Mutating a minibinder against a PIN domain-containing protein

How can a small helical protein cover a surface where nonpolar side chains lie among charged ones? Burying hydrocarbon is favorable, but taking water away from a charged group has a cost. The site considered here poses that problem, on a PIN domain-containing protein from the Bacteroidota/Chlorobiota group.

Target sequence: MTVLLDTNVLIDAAVVSRSYHGTAVRLIAAAERDTIDGLVAPTSIATCWYVAHEREDTDPRPLFDLLADVMRLAPMGRSPLRKALQNPGTDDFEDSYLAAAGTSASASAIATRNESDFVSTTLTPYHPLDLVEMLDE

Starting binder, 66 residues: MSEKERLRAQLEELLRQFAGLDPRMASRVGFMLTLLEVRGPKSYRRVRRFIAEARAEYERQKRRGQ

Here is the predicted structure of the unmutated complex.
């Protein structure tokens, strides 16, 4: 299964004090074990830097180093941009572009704490807790 | 003492050393602790490398604080 991690899941992985920090890191570990084919978007990495570094007093570079080793980056080129414009699927354009990029890179699922945000996309949304439980079986 | 227990102890010491001194370095130490717990032996090389770097950084910050 190819799973896109949404932006907030990356931020959770970066910021130790967040409630879902351990769960987020467990998803990345599942990608390293090849239990999932893990995807992240370049825009999610950029937003994660801003939130963690500028808002949470956190250095996310150790996380980014891990992501570079174990995750695929979803290309955010012209084709997914056009798909997001033509058929957004969400109320937030950044999320629509993210979802289109993930779909173009063969994602069928998105790990997100905000499942309702993605119900009209081609990606099946999973809450991170539910996904970790599924994969631990 | 196991390798995991030894690495955990080293990271916990670094966390105490950077607490209140450098919040961003403390956040890096905290991430490495999570990685050690979640990943076990697959994290050992990365954690060892980080510990060496963090110790060097602590010594640099101690010298600047004089």
């Amino acid at each position: 299964m190819t799973v896109l991690l949404d932006t907030n899941v990356l931020i959770d992985a970066a910021v130790v004090s967040r409630s879902y920090h351990g769960t987020a890191v467990r998803l990345i570990a599942a990608a390293e074990r090849d239990t999932i084919d893990g995807l992240v978007a370049p825009t999610s990495i950029a937003t994660c830097w801003y939130v963690a570094h500028e808002r949470e007093d956190t250095d996310p570079r150790p996380l980014f180093d891990l992501l570079a080793d174990v995750m695929r980056l979803a290309p955010m080129g012209r084709s997914p941009l056009r798909k997001a414009l033509q058929n957004p699927g969400t109320d937030d354009f950044e999320d629509s572009y993210l979802a289109a990029a993930g779909t173009s890179a063969s994602a069928s699922a998105i790990a997100t704490r905000n499942e309702s945000d993605f119900v009209s996309t081609t990606l099946t949304p999973y809450h991170p807790l539910d996904l970790v439980e599924m994969l631990d079986e | 003492m196991s390798e995991k227990e030894r690495l955990r102890a080293q990271l916990e010491e670094l966390l105490r050393q950077f607490a209140g001194l450098d919040p961003r370095m403390a956040s890096r130490v905290g991430f490495m602790l999570t990685l050690l717990e979640v990943r076990g032996p697959k994290s050992y090389r990365r954690v060892r490398r980080f510990i060496a770097e963090a110790r060097a950084e602590y010594e640099r910050q101690k010298r600047r604080g004089q």

All structures and outcomes here come from predictions of the interface, and none has been checked by experiment. Each round mutates the best design so far, and a mutation is carried forward only if it improves on that design.

Round 1. Problem: Gln17, in the binder's first helix, makes no lasting contact with the target. What does Q17R do? Solution: It is predicted to be tolerated, with no real change. Arg17 also finds no steady partner, probably because the position lies away from the interface. Gln17 stays.

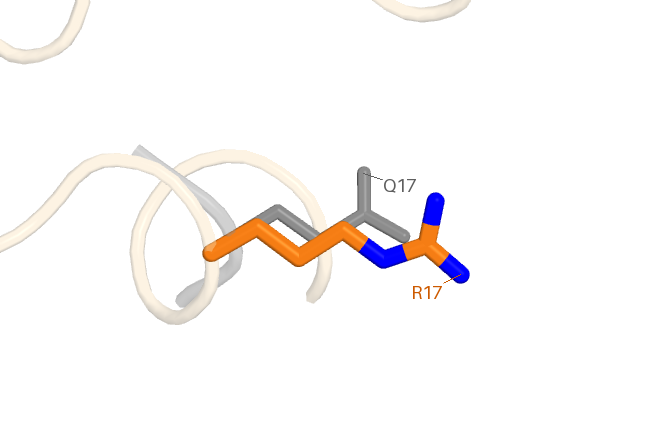
Q17R, with the old side chain in gray and the new one in orange; target residues, blue in other close-ups, are too distant to appear. Each close-up shows one of several predicted models, with close polar atoms joined by dashes; some don't hold up in repeat predictions, and the text doesn't count them.

Round 2. Problem: Leu35, in the binder's second helix, just grazes target Leu66. How does L35F fare? Solution: It is predicted to bind far worse, and the model cannot place the binder reliably. A purely nonpolar ring may add bulk here with nothing to pay for it.

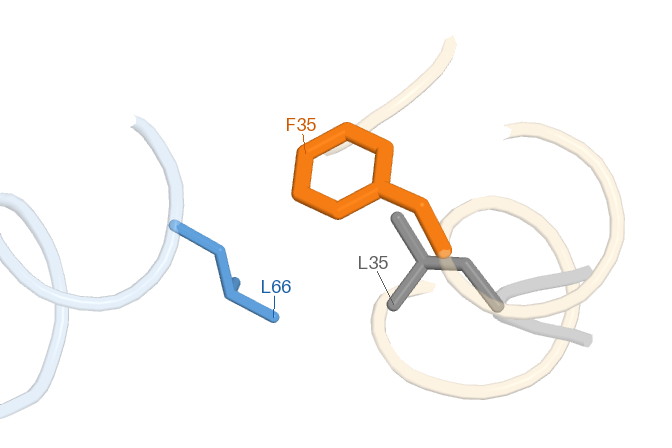
L35F beside target Leu66.

Round 3. Problem: Binder Thr34, also in the second helix, hydrogen-bonds to target His21 and rests against both His21 and Val25. What follows from T34S? Solution: The variant comes out behind in the prediction, with no dependable bound structure. Serine keeps the hydroxyl but lacks the methyl group, which suggests that the methyl supplies useful packing or orients the hydrogen bond.

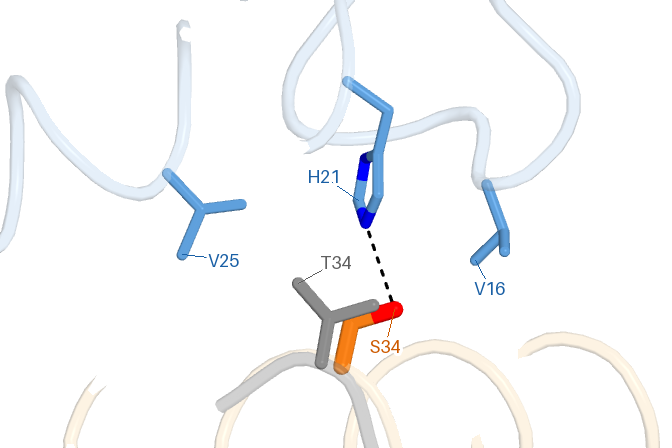
T34S with target Val16, His21 and Val25.

Round 4. Problem: Arg39, in a binder loop, lies against target Glu32 and forms a salt bridge with it. What is the effect of R39V? Solution: The prediction is about level, so Arg39 stays. Val39 still touches Glu32, and binder Ser43 gains a hydrogen bond to that carboxylate. Binder Val38 and Arg46 add packing with target Ala29 and Asp69, respectively. These gains may offset the lost salt bridge.

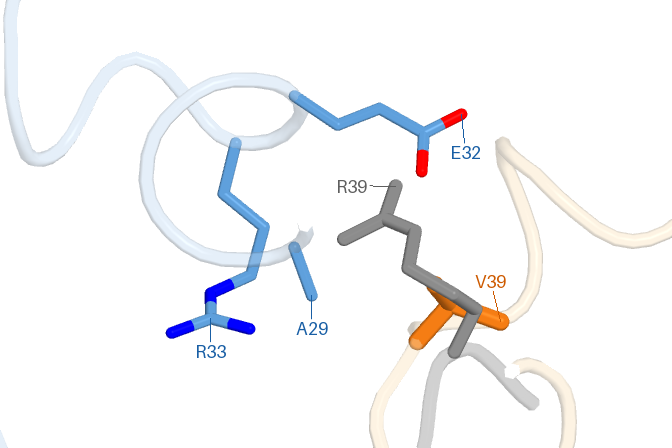
R39V with target Ala29, Glu32 and Arg33.

Round 5. Problem: Binder Thr34 meets target His21 and Val25 with a small, partly polar side chain. How does T34W compare? Solution: It is much less likely to bind, by the model, and its position on the target is uncertain. The indole is probably too large, and the hydroxyl that bonded to His21 is gone. Together with serine's result, this suggests a close fit for threonine.

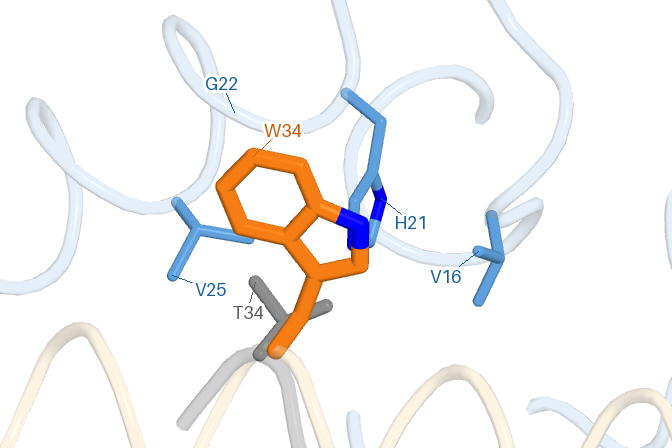
T34W with target Val16, His21, Gly22 and Val25.

Round 6. Problem: Met32, in the binder's second helix, only brushes target Pro62. What happens with M32I? Solution: The variant is expected to be a weaker binder, and no reliable arrangement emerges. So marginal a contact does not explain the loss, though a beta-branched side chain might disturb the binder's own helix packing.

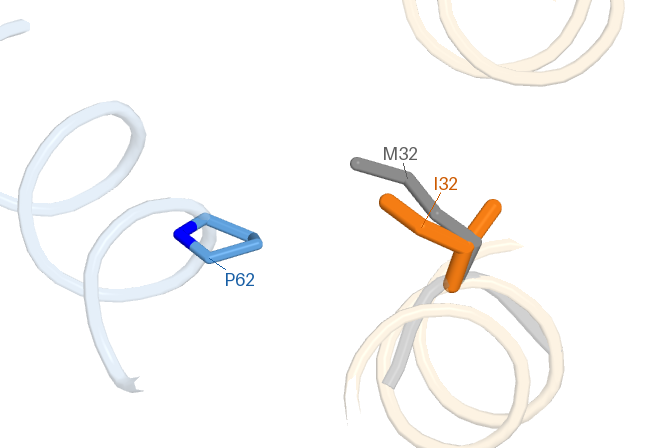
M32I beside target Pro62.

Round 7. Problem: Phe31, midway along the binder's second helix, lies against target Pro62 and Leu63. What does F31I do? Solution: It is predicted to be highly damaging, leaving the complex poorly defined. Isoleucine is nonpolar too, so the patch seems to need the reach or flat face of the ring.

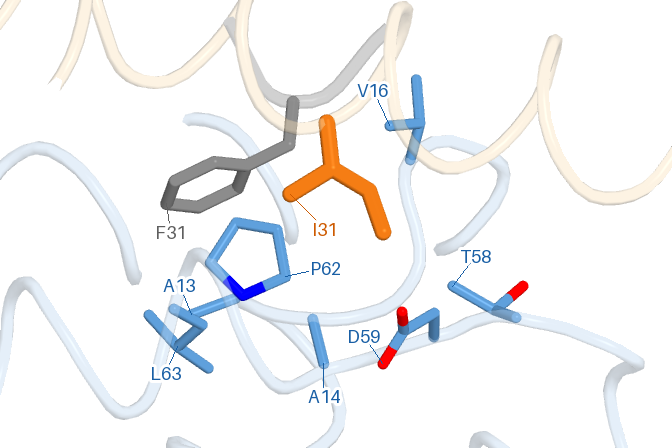
F31I among target Ala13, Ala14, Val16, Thr58, Asp59, Pro62 and Leu63.

Round 8. Problem: F31M puts a flexible chain where the binder's ring meets target Pro62 and Leu63. How does it fare? Solution: It comes out far behind in the prediction, again without a trustworthy placement. Neither a branched nor a flexible hydrophobe replaces phenylalanine, which points to shape as the requirement.

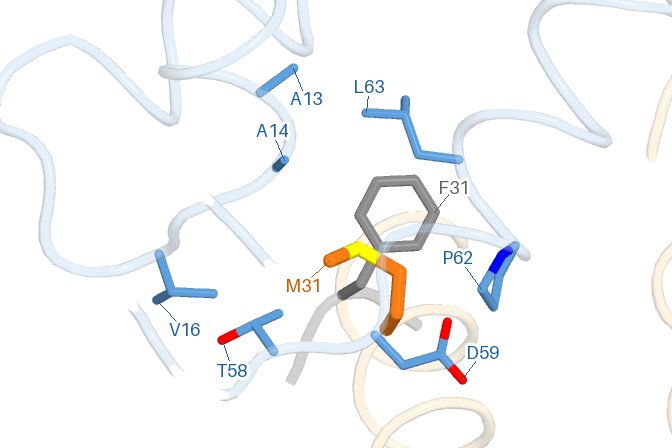
F31M among target Ala13, Ala14, Val16, Thr58, Asp59, Pro62 and Leu63.

Round 9. Problem: Arg46, in the binder's third helix, forms salt bridges with target Asp65 and Asp69. What follows from R46F? Solution: The variant is expected to be a much weaker binder, and the model settles on no clear complex. A phenyl ring cannot pair with carboxylates, so losing the positive charge is a likely cause.

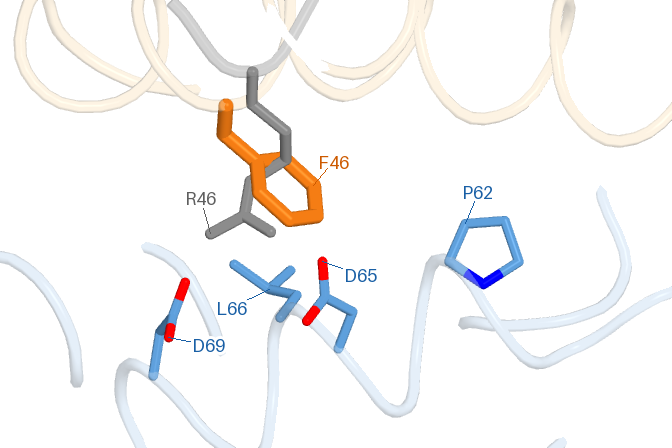
R46F with target Pro62, Asp65, Leu66 and Asp69.

Round 10. Problem: Binder Leu35 has only its glancing contact with target Leu66. What is the effect of L35Y? Solution: It is predicted to be advantageous and gives the new best design so far. Tyr35 packs against target Leu66 and Glu32 and hydrogen-bonds to Glu32. Since phenylalanine did so poorly, the hydroxyl is probably what makes a ring worthwhile beside this carboxylate.

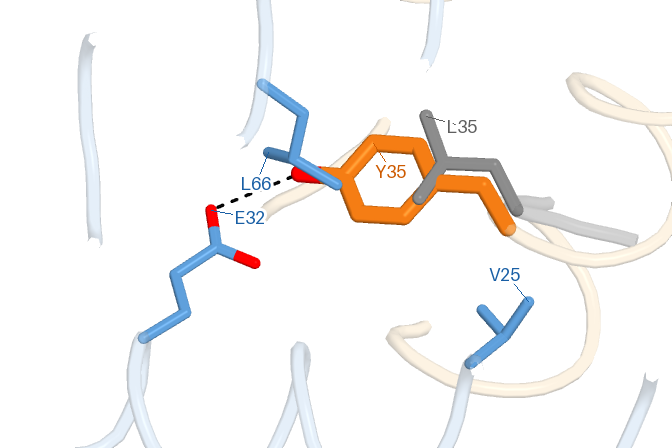
L35Y with target Val25, Glu32 and Leu66.

Round 11. Problem: In the Tyr35 design, binder Arg46 pairs with target Asp65 and Asp69 and also touches Leu66. How does R46M compare? Solution: It is predicted to bind worse. Met46 holds no steady contact, and the binder shifts, gaining packing with target Val25, Ile28 and Leu66 while its Arg24 lets go of target His53. A long side chain without the charge apparently cannot hold the binder in place.

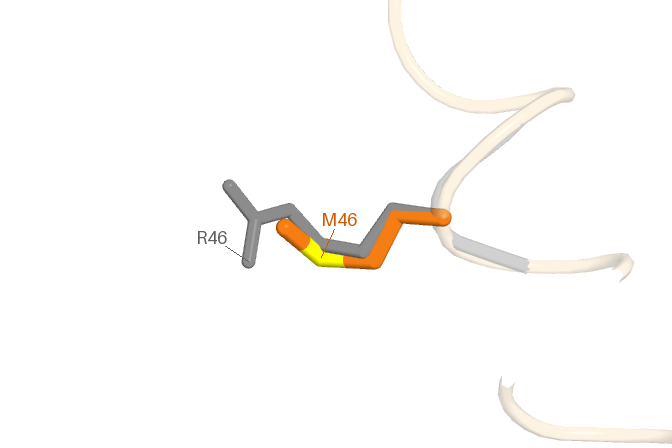
R46M, with the old binder superimposed on the new pose and no target residue near enough to draw.

Round 12. Problem: Arg24, early in the binder's second helix, hydrogen-bonds to the backbone and side chain of target His53, forms a salt bridge with Asp57, and packs against both. What does R24E do? Solution: The mutation is predicted to be severely damaging. Glu24 keeps a hydrogen bond to His53 but loses the salt bridge and sits near target Asp59. Repulsion from this acidic loop is the likely reason.

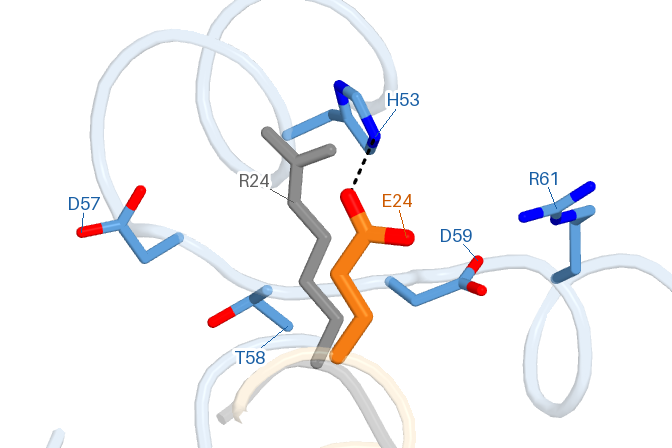
R24E with target His53, Asp57, Thr58, Asp59 and Arg61.

Round 13. Problem: Binder Arg46 spans target Asp65, Leu66 and Asp69. What happens with R46W? Solution: The variant is far less likely to bind, by the model, and cannot be positioned with confidence. Phenylalanine, methionine and tryptophan differ in shape but are all neutral, which strengthens the case for a positive charge here.

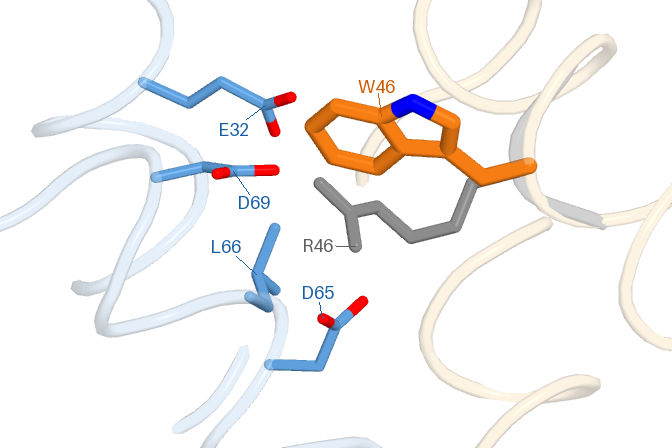
R46W, superimposed on the earlier design's pose, with target Glu32, Asp65, Leu66 and Asp69.

Round 14. Problem: Arg28, in the binder's second helix, forms a salt bridge with target Asp59 and lies against both Asp59 and Pro62. How does R28A fare? Solution: It is predicted to bind far better and joins L35Y in the best design so far. Ala28 keeps the Pro62 contact. Binder Pro23 now meets target Asp57, and binder Arg24 settles against target Thr58 and Asp59, though it loses its hydrogen bond to the His53 side chain. A small, helix-favoring residue may seat the binder better against the loop, outweighing the salt bridge.

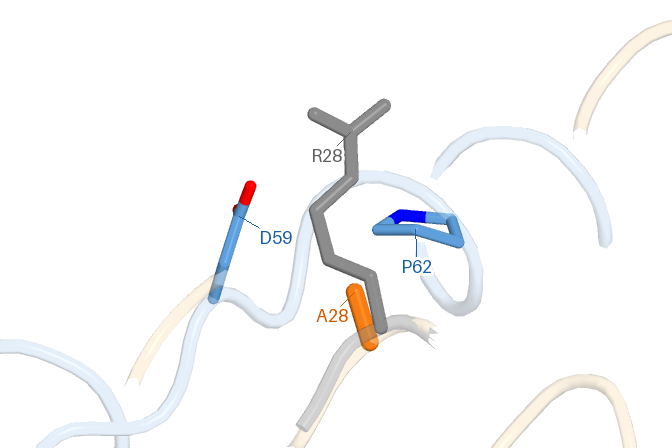
R28A with target Asp59 and Pro62.

Round 15. Problem: Binder Arg39 now touches target Ala29, Glu32 and Arg33, pairing with the glutamate while lying near the arginine's positive charge. What does R39V do in this setting? Solution: It comes out ahead in the prediction and is carried forward. Val39 only skims Ala29 and Glu32. Binder Ser43 gains a hydrogen bond to Glu32 and binder Arg46 packs against target Asp69, while binder Val38 loses target Val25. Relief of repulsion from Arg33, a contact not seen in the starting design, may explain the difference from round 4.

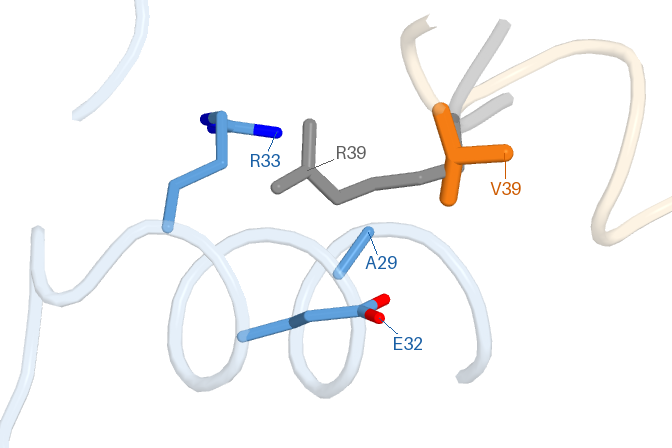
R39V with target Ala29, Glu32 and Arg33.

Round 16. Problem: Binder Ala28 rests on target Pro62. What follows from A28H? Solution: The variant is expected to be a much weaker binder. His28 reaches target Pro62 and Asp65, but the binder moves, and its Arg24 loses its contacts with target His53 and its packing against Asp57 while approaching the like charge of target Arg61. As with arginine, bulk at position 28 seems to interfere with seating the helix.

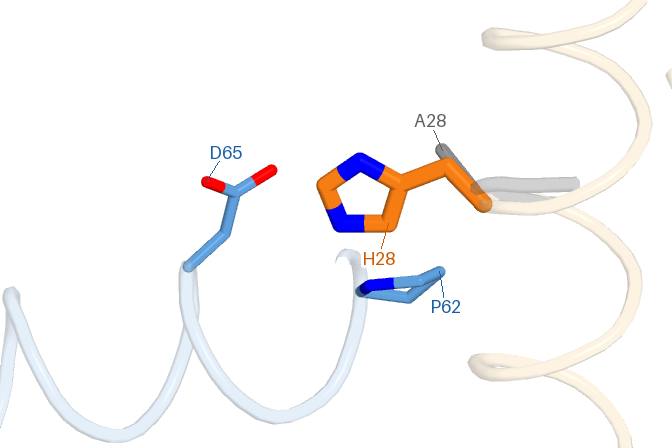
A28H with target Pro62 and Asp65, the old binder superimposed on the new pose.

Round 17. Problem: Binder Phe31 now contacts target Val25 as well as Pro62 and Leu63. How does F31I fare in this background? Solution: It is predicted to bind far worse. Ile31 touches target Ala14 instead. Binder Arg24 gains a backbone-to-backbone hydrogen bond with target Asp59, but binder Ser27 loses its bond to the Asp59 backbone, and binder Arg46 loses its salt bridge to target Asp65. The ring probably helps keep the surrounding polar contacts aligned.

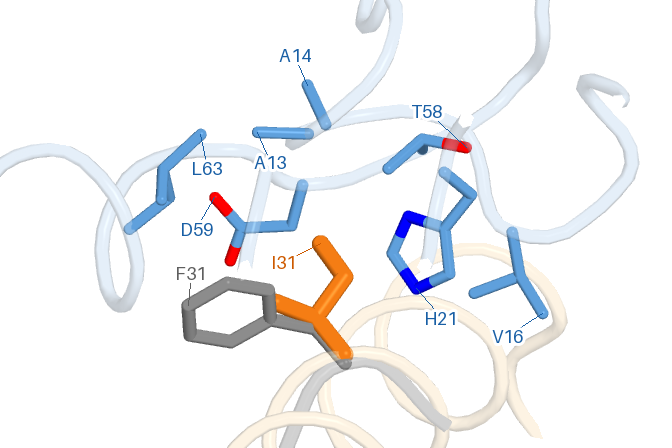
F31I among target Ala13, Ala14, Val16, His21, Thr58, Asp59 and Leu63.

Round 18. Problem: Binder Tyr35 lies against target Leu66 and Glu32 and hydrogen-bonds to the latter. What is the effect of Y35M? Solution: It is predicted to be damaging. Met35 keeps Leu66 but loses Glu32. The binder's Val38 and Val39 add packing nearby, which apparently does not make up for the hydrogen bond and the ring.

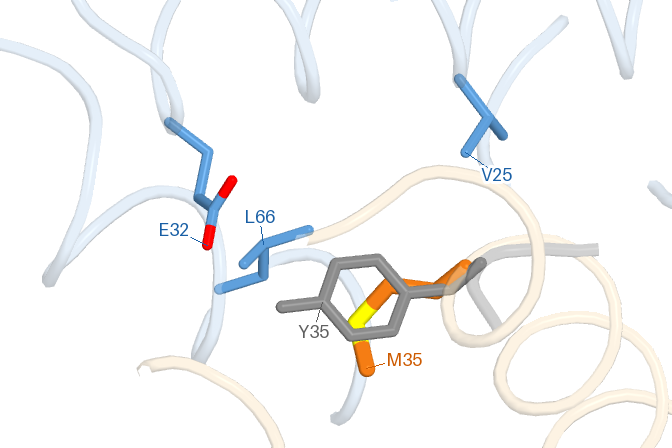
Y35M with target Val25, Glu32 and Leu66.

Round 19. Problem: Y35L restores the starting residue where binder Tyr35 meets target Glu32 and Leu66. How does it compare? Solution: It comes out behind in the prediction. Leu35 touches target Val25 and Leu66, and binder Val38 gains target Ala29, but the hydrogen bond from position 35 to Glu32 is gone. Nonpolar contact alone again seems worth less than tyrosine's combination of packing and polarity.

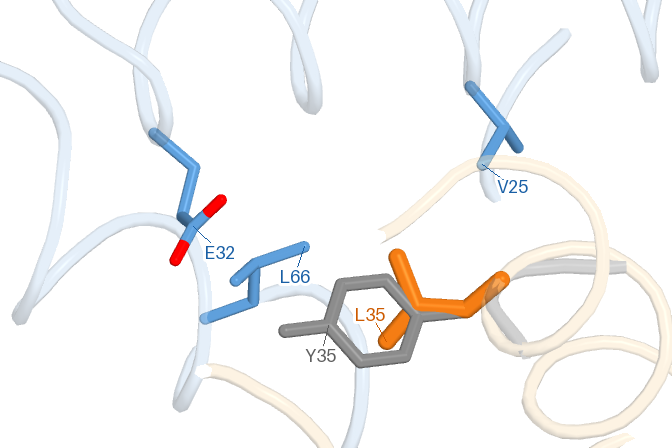
Y35L with target Val25, Glu32 and Leu66.

The best design overall is that of round 15, carrying R28A, L35Y and R39V. It is predicted to bind far better than the start, and its interface is modelled with confidence.

Final sequence: MSEKERLRAQLEELLRQFAGLDPRMASAVGFMLTYLEVVGPKSYRRVRRFIAEARAEYERQKRRGQ

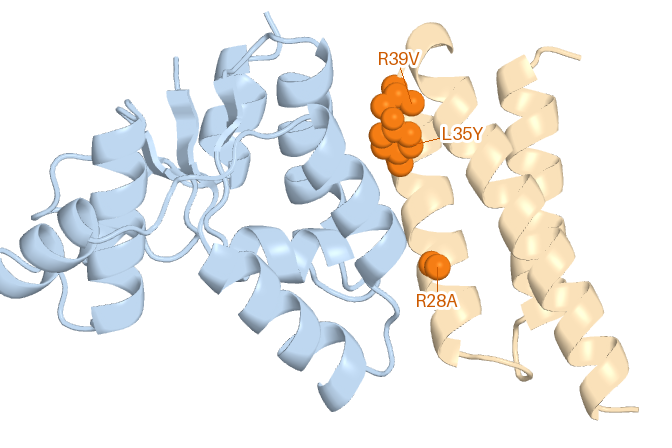
The whole final complex, with the target in pale blue, the binder in pale orange and the side chains that differ from the start as orange spheres.

What does this target want from a binder? At the center, the predictions favor a helix presenting Phe31 to target Val25, Pro62 and Leu63, Thr34 to target His21 and Val25, and Tyr35 to target Glu32 and Leu66. On the flanks they favor positive charge, with binder Arg24 at target His53 and Asp57, and binder Arg46 at target Asp65 and Asp69. In the final model, binder Ser27 and Ser43 add hydrogen bonds, Arg49 pairs with target Asp65, and Phe50 rests on target Pro62, though no round tests these positions.

The predictions also favor a small side chain, alanine, at binder position 28 and, once Ala28 and Tyr35 are present, valine over arginine at 39, so a modelled salt bridge is not always worth keeping. They disfavor an acid at 24, bulk at 28, isoleucine or methionine at 31, isoleucine at 32, serine or tryptophan at 34, nonpolar replacements for tyrosine at 35, and neutral hydrophobes at 46.